# A minibinder against a Rhodobacterales Rrf2 family protein

A methionine, with its long and pliable nonpolar side chain, sat in a helix just ahead of the target's proline-rich tail. The target was an Rrf2 family protein from Rhodobacterales, possibly a single domain of it.

Target sequence: MERDGEKTRKFDGVDQRFAVATHAMCVLAVRGQAVSSAQFISENISVSAIIIKRVMRPIVLAGYVEAVVGAVGGYRLIRDPEEINLWQLLEAIQGSGPFSKRFGMPQSNCDEGRAIDRVVYDLYSSLDAMIEERLRAVSLASILQSAMSLLPPPE

Starting binder: QKDKKSIRARNNFDIAKFALREVKKEQKKVKAKMAAAKKSGASASETKALEKENEQLESMKEFALSYLEAYGKHHPGEVSDDDEDEVDDLLQ

Predicted starting complex, target first:
Amino acid sequence: MERDGEKTRKFDGVDQRFAVATHAMCVLAVRGQAVSSAQFISENISVSAIIIKRVMRPIVLAGYVEAVVGAVGGYRLIRDPEEINLWQLLEAIQGSGPFSKRFGMPQSNCDEGRAIDRVVYDLYSSLDAMIEERLRAVSLASILQSAMSLLPPPE
Amino acid sequence: QKDKKSIRARNNFDIAKFALREVKKEQKKVKAKMAAAKKSGASASETKALEKENEQLESMKEFALSYLEAYGKHHPGEVSDDDEDEVDDLLQ
Repeated sequence: MERDGEKTRKFDGVDQRFAVATHAMCVLAVRGQAVSSAQFISENISVSAIIIKRVMRPIVLAGYVEAVVGAVGGYRLIRDPEEINLWQLLEAIQGSGPFSKRFGMPQSNCDEGRAIDRVVYDLYSSLDAMIEERLRAVSLASILQSAMSLLPPPE
Repeated sequence: QKDKKSIRARNNFDIAKFALREVKKEQKKVKAKMAAAKKSGASASETKALEKENEQLESMKEFALSYLEAYGKHHPGEVSDDDEDEVDDLLQ
């Protein structure tokens, strides 16, 4: 837990990391050229700085974010937010689709079991393909444009 | 120690800056398309569509600017020199 006396959900799971990554990447996108520390991101999305750093490592390795070292260190987006879609983020975090990640390859030893395994594997592959199509259609820029349209008028 | 209302207001300010960045990029594209359409003798319907797109971008710009102004009024001293420099650049 990051905050004194306040309960925070644990974000160690892979599915939770994708949600954290999406939100953190949106924070970086709105920051433009500014460098954002793990602590700054942590305060903005209420997730511990340790989890932020863990989530950012594969995204940095994938080439979407740069880690800026030094006294004022942190993260900066190095791709146009319009060019980064949610499928790319999921791949950077998990390496594969959510259903393929969960179940893997068929393992049964008998003809009936192998046939069932094949049918289920094909189903999960098709679900992953549908998820890929949907997530590729959502960029960081599109999320932020939608968020802007939901803001109330300023007071 | 930060309250959620103040964090939300800052996030809305940052989103409004993002919107200004996007409007500037899109208006450059629309201006380029309008110039090309003039050279090629584009149809009246194509020219009208580009003008409508630019009007929508101007409306988004005005909405985003209203957010930046409201934040500056309600959160004096929380708009940095870097923030002001960025907004000024986006409005050139």

That methionine, target M148, initially lay against binder I15 and A19 in helix 1 and F63 in helix 2. A script chose the mutations, always applying them to the best design so far. All structures and changes in binding came from computation, and none was checked by experiment.

## The target's tail and the start of binder helix 1

Where N12D and Y67F were made together, the binder's predicted affinity slipped. Binder N12 had rested on target L151, while Y67 lay along L151 and P154 and hydrogen-bonded to the P152 backbone. Phenylalanine lacks the hydroxyl for that bond, and aspartate brings charge beside a leucine. Either could have mattered, but the variant could not be placed reliably.

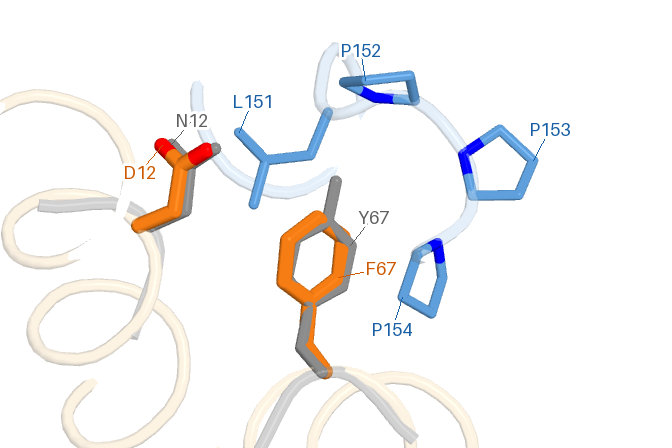
Y67F and N12D near target L151 and P152–P154, with old side chains in gray, new ones in orange and target residues in blue. Only one of the repeated predictions is pictured each time, with dashes for its possible hydrogen bonds; the description keeps to bonds found in a majority of the models.

According to the prediction, the F63W variant bound better than the starting design. In helix 2, phenylalanine had reached only target M148, whereas tryptophan also covered L151, and binder F18 now met M148 too. The larger ring probably buried more of this nonpolar surface. F63W was carried forward.

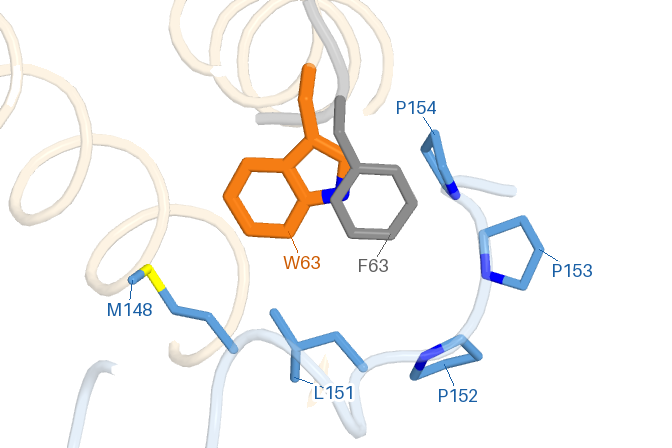
F63W beside target M148, L151 and P152–P154.

The I7L and R21D variant was likely to bind far less avidly than the best design so far. In helix 1, I7 had only grazed target E43 and N44, while R21 had hydrogen-bonded to the backbone of target A29 and V30. Aspartate cannot donate such bonds and might be repelled by backbone carbonyls, though no dependable pose emerged and the two mutations were not separated.

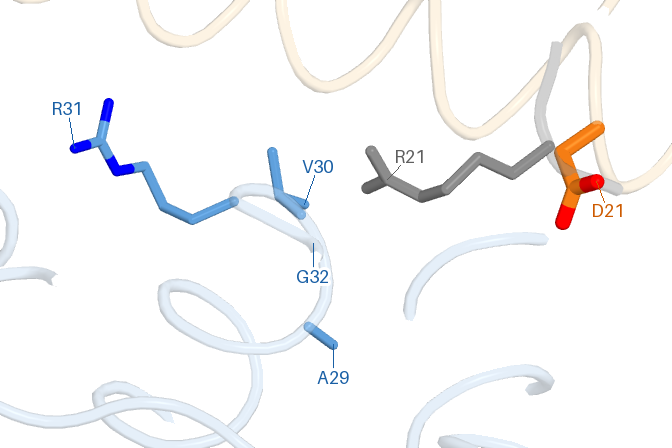
R21D beside target A29, V30, R31 and G32.

The predicted binding outcome for R8N, against the best design so far, was a wash. Neither side chain at this helix 1 position kept a steady hold on the target. Binder Y67 lost its contact with target P153, apparently at little cost, and R8 stayed.

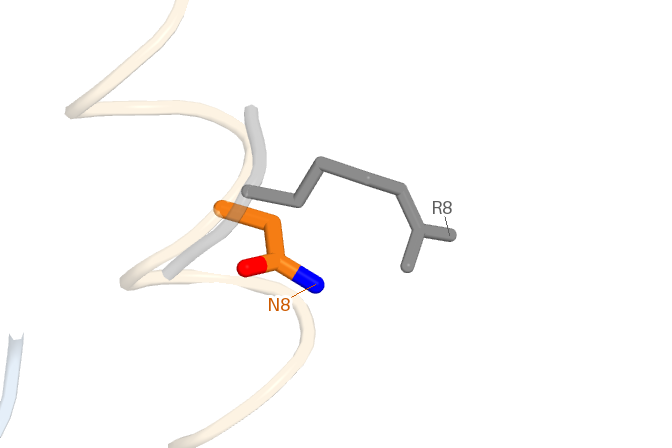
R8N, with no target residue close enough to be drawn.

With I7E, modelled affinity fell. Isoleucine had merely brushed target E43 and N44, and a glutamate there would put negative charge close to E43. Repulsion was a plausible cause, but the variant's position on the target was uncertain.

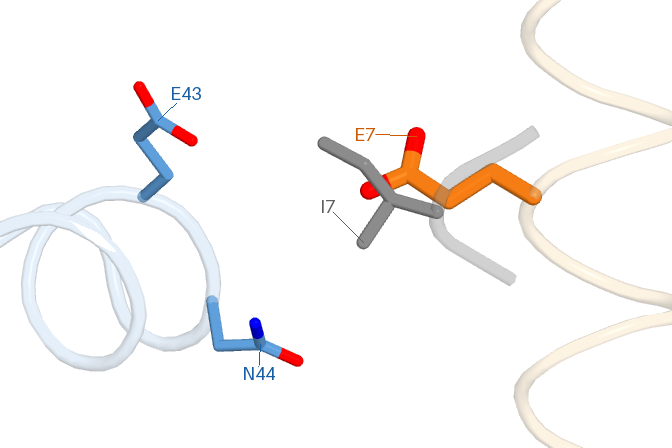
I7E near target E43 and N44.

## The nonpolar patch and its neighbors

The prediction had the K2R, N12D, F18W and S66Y variant binding far worse than the best design so far. Binder F18, in helix 1, had nestled among target V30, P81, A141, L144 and M148, where tryptophan may have been too bulky. N12 had touched target L151, S66 in helix 2 had skimmed P154, and the loop residue K2 had no steady partner. Without a trustworthy pose, the cause remained open.

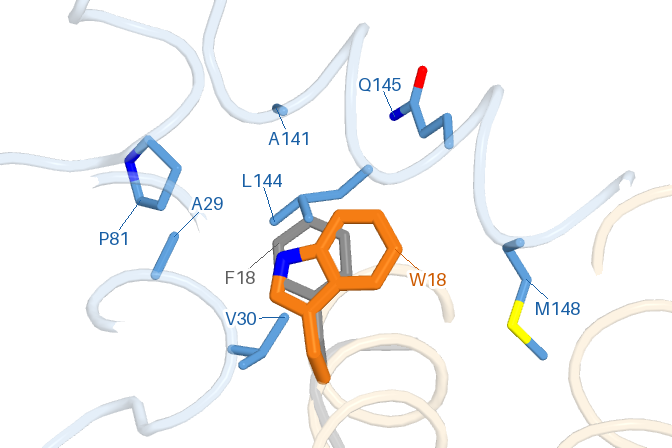
F18W among target V30, P81, A141, L144 and M148.

A variant carrying F18S, R21S, K25H and S66N was expected to bind much less avidly. Serines replaced both the ring in the nonpolar patch and the arginine that reached the target backbone. Histidine, mostly neutral, was a poor substitute for binder K25 in its salt bridges with target D80 and E82, while S66 had been marginal. Several losses may have added up, and no clear binding arrangement was found.

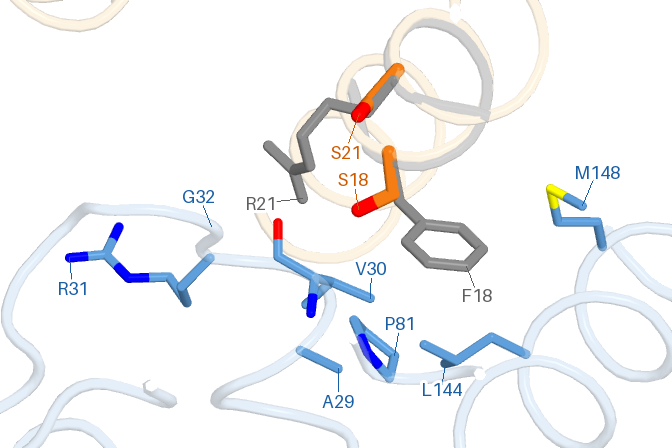
F18S and R21S near target A29, V30, P81, L144 and M148.

For K2R, K25R, M60L and Y67A together, the computed outcome was a large loss, with no reliable pose. Both arginines preserved charge, and leucine kept position 60 of helix 2 nonpolar where methionine had met target M148. Alanine, however, removed the ring and hydroxyl that had engaged the target's tail. Y67A was the likeliest cause, though it was not tested alone.

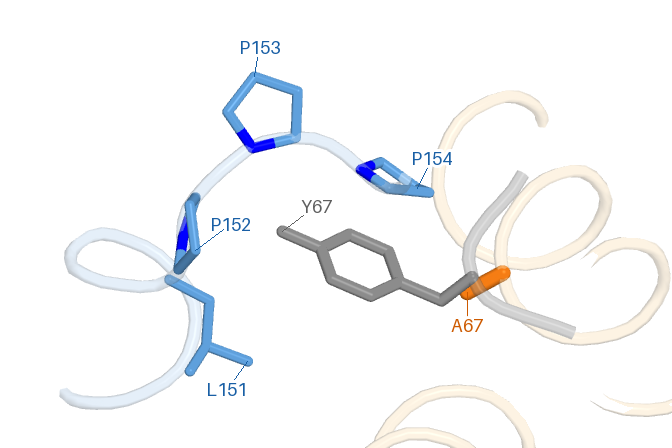
Y67A beside target L151 and P152–P154.

Where K2R, I7P, F18W and M60Q were combined, predicted affinity dropped sharply and the binder's placement became uncertain. K2 had made no lasting contact, but proline could have disturbed helix 1, tryptophan could have crowded the patch around target L144, and glutamine put a polar group where binder M60 had touched target M148. Their effects could not be disentangled.

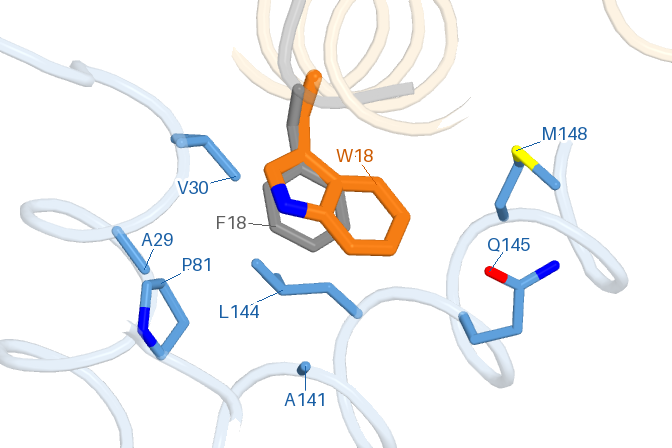
F18W beside target A29, V30, P81, A141 and L144.

## The helix-to-tail junction and the polar edges

According to the prediction, the R21A, W63H, Y67W and H74N variant bound no differently from the best design so far. Binder A21 gave up the backbone bonds to target A29 and V30, and N74 let go of target E155. Meanwhile H63 stayed against target M148 and added hydrogen bonds to the M148 and L151 backbone. W67 spread over M148 and the tail, keeping the bond to P152, presumably through its ring NH.

Gains and losses may have cancelled, so R21 appeared dispensable in this setting. None of these mutations was kept.

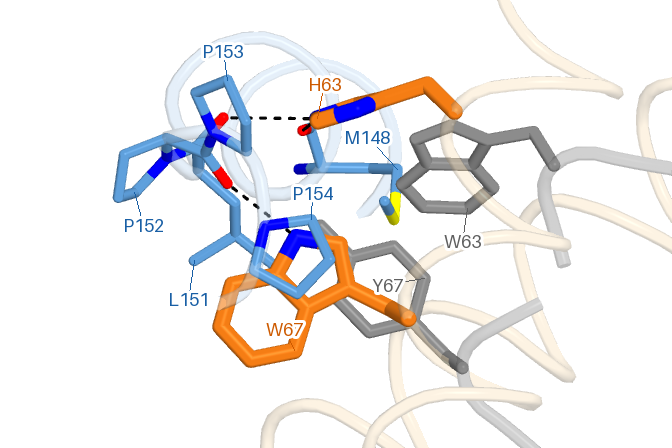
Y67W and W63H beside target M148, L151 and P152–P154.

The N11D variant was likely to bind far less avidly than the best design so far. Binder N11, in helix 1, had hydrogen-bonded to target N44. Aspartate is almost the same size, but it loses the amide donor and brings negative charge toward target E43. Either could explain the result, although the new complex was too uncertain to show which.

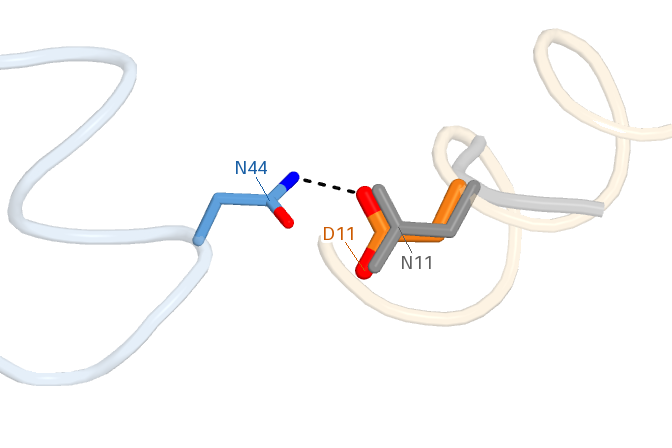
N11D next to target N44.

The modelled outcome for R21Y, W63Y, Y67V and A70Y was a heavy loss, without a credible pose. Valine could neither span the target's tail as Y67 had nor bond to P152. Tyrosines replaced the arginine by target A29 and V30, the tryptophan over M148 and L151, and a small helix 2 alanine that skimmed P154 and E155. Lost coverage and crowding were both possible.

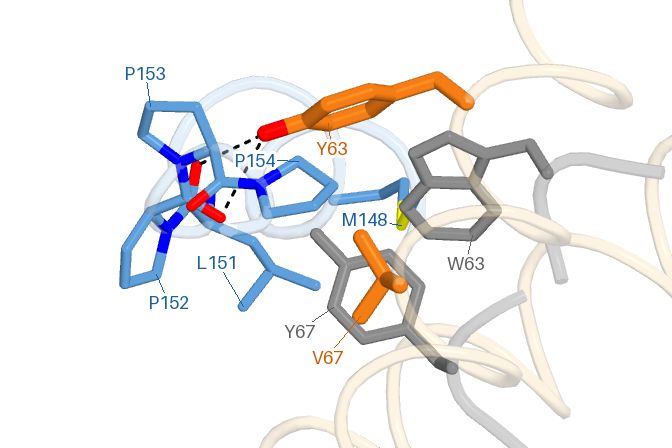
W63Y and Y67V near target M148, L151 and P152–P154.

With E26Q, K29R, S45A and W63H in place, predicted affinity climbed. In helix 1, E26 had sat near the like-charged target E82, whereas Q26 hydrogen-bonded to target Q145. Binder R29 formed a salt bridge with E82, where lysine had found no steady partner. H63 traded tryptophan's nonpolar contact with target L151 for hydrogen bonds to the M148 and L151 backbone, while position 45 in helix 2 stayed out of contact.

Better charge matching and the new bonds probably helped, but no mutation could be credited alone. All four were carried forward.

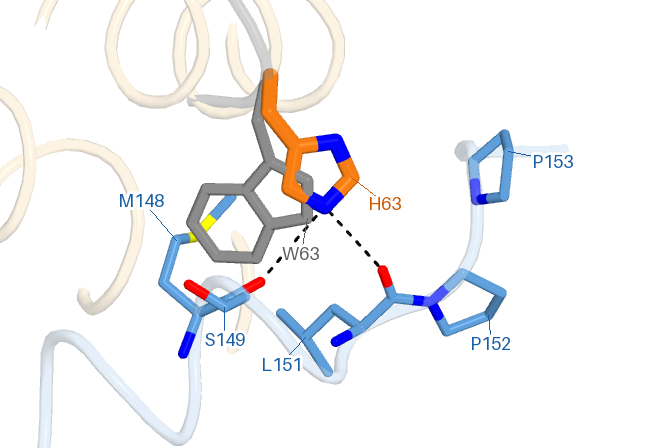
W63H beside target M148, S149, L151, P152 and P153.

## Around target L144, M148 and the prolines

By the prediction, the I15V, F18S, E22L and S66Y variant bound far worse than the best design so far. Binder F18 had touched target A29, V30, P81, A141 and L144, and serine retained only V30. V15 added target V30 and L151, L22 lay against A141, L144 and Q145, and Y66 remained on P154. These contacts seemed unable to make up for the missing ring and the lost hydrogen bonds from binder Q26 to Q145 and H63 to M148.

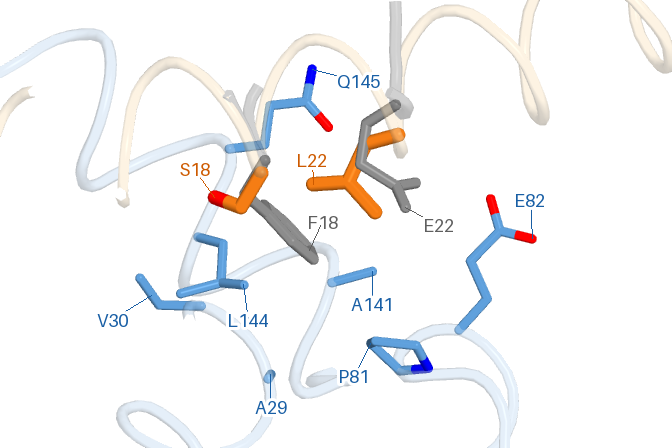
F18S and E22L among target V30, P81, E82, A141, L144 and Q145.

The N12G and F18V variant was expected to bind less avidly. Valine held on to target A141 and L144 but fell short of A29, V30 and P81. Glycine left target L151 and may have loosened helix 1. Binder N11 also lost its bond to target N44, and K25 its salt bridge with D80, suggesting that the helix had shifted.

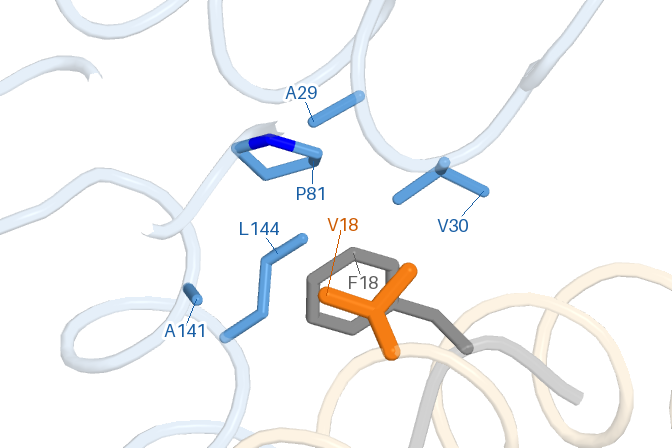
F18V beside target A29, V30, P81, A141 and L144.

For Y67M alone, the computed outcome was a large loss. Methionine still met target M148 and L151, but gave up P152, P154 and the backbone hydrogen bond. Binder Q26 and H63 also lost their bonds to target Q145 and L151. A flexible nonpolar chain apparently could not replace a ring bearing a donor.

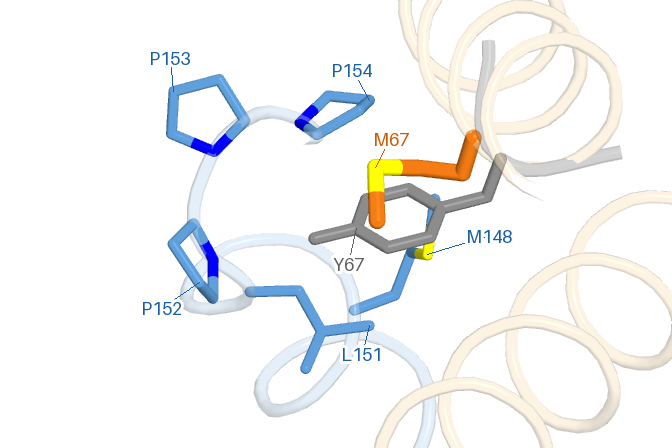
Y67M beside target M148, L151 and P152–P154.

Where D14P, R21V, Q26M and Y67M were made, predicted affinity fell steeply and no pose could be trusted. Y67M had already been costly alone. In addition, proline threatened helix 1 where D14 had touched target V30, and M26 could not reproduce glutamine's bond to target Q145. R21 had by then been only lightly in contact with target A29 and V30.

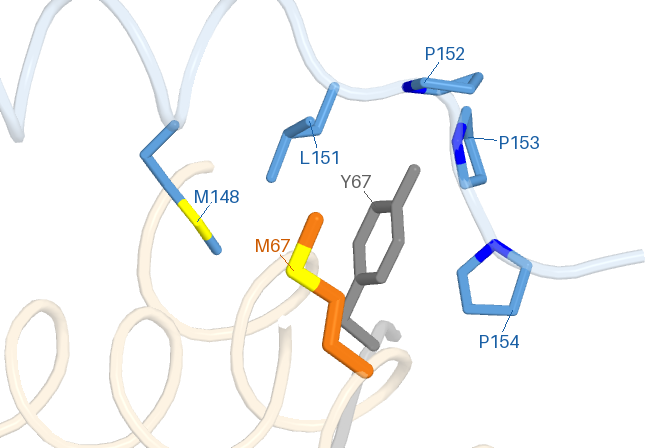
Y67M near target M148 and the tail from L151 to P154.

According to the prediction, the I15L and M60L variant bound far better than the best design so far. Binder I15 had touched only target M148, while leucine also reached L144 and A147. L60 kept M148 and exchanged target S149 for Q145. Binder Y67 lost its nonpolar contact with P152 but kept the hydrogen bond. The leucines, which also suit helices well, probably fitted more snugly around M148, though their shares were not separated. Both were kept.

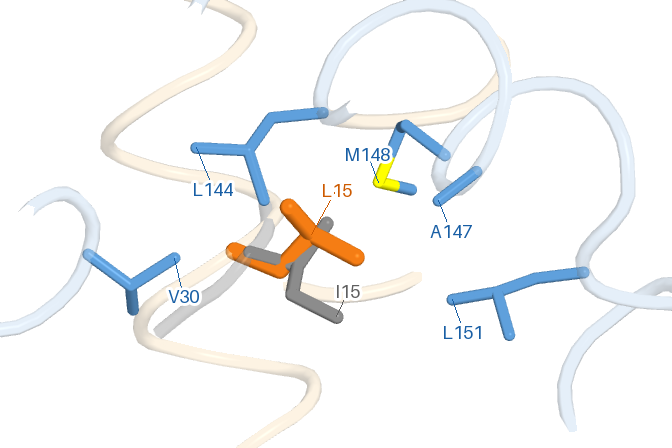
I15L among target V30, L144, A147, M148 and L151.

## What the target wants from a binder

The best design overall carried I15L, E26Q, K29R, S45A, M60L and F63H. It had a confidently modelled interface and was predicted to bind far better than the start.

Final binder: QKDKKSIRARNNFDLAKFALREVKKQQKRVKAKMAAAKKSGASAAETKALEKENEQLESLKEHALSYLEAYGKHHPGEVSDDDEDEVDDLLQ

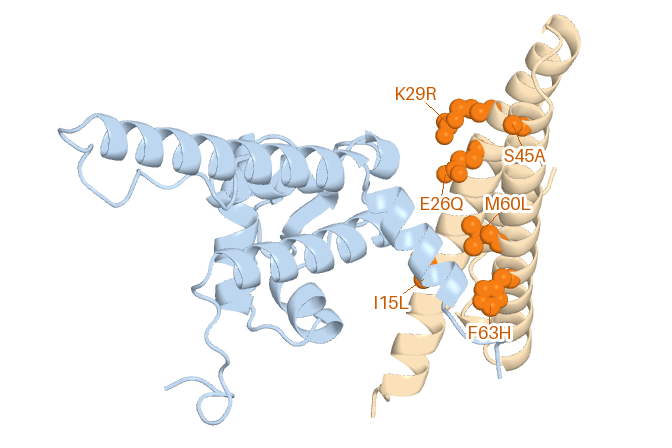
The whole final complex, with the target in pale blue, the binder in pale orange and side chains that differ from the start as orange spheres.

The predictions favored a close nonpolar fit around target L144 and M148, supplied by the leucine pair at binder positions 15 and 60, small alanines at 16 and 19, and phenylalanine at 18. Along the target's tail, they favored rings that can donate hydrogen bonds to the backbone: histidine at 63, and tyrosine at 67, where tryptophan was tolerated in one combination. At the polar edges, the preferred design paired binder N11 with target N44, Q26 with Q145, and the positive K25 and R29 with the acidic D80–E82 stretch.

The clearest things to avoid, each predicted to weaken binding on its own, were glutamate at binder position 7, aspartate at 11 and methionine at 67. Variants that shrank or enlarged F18, or put proline in helix 1, also fared poorly in the predictions, though always alongside other mutations.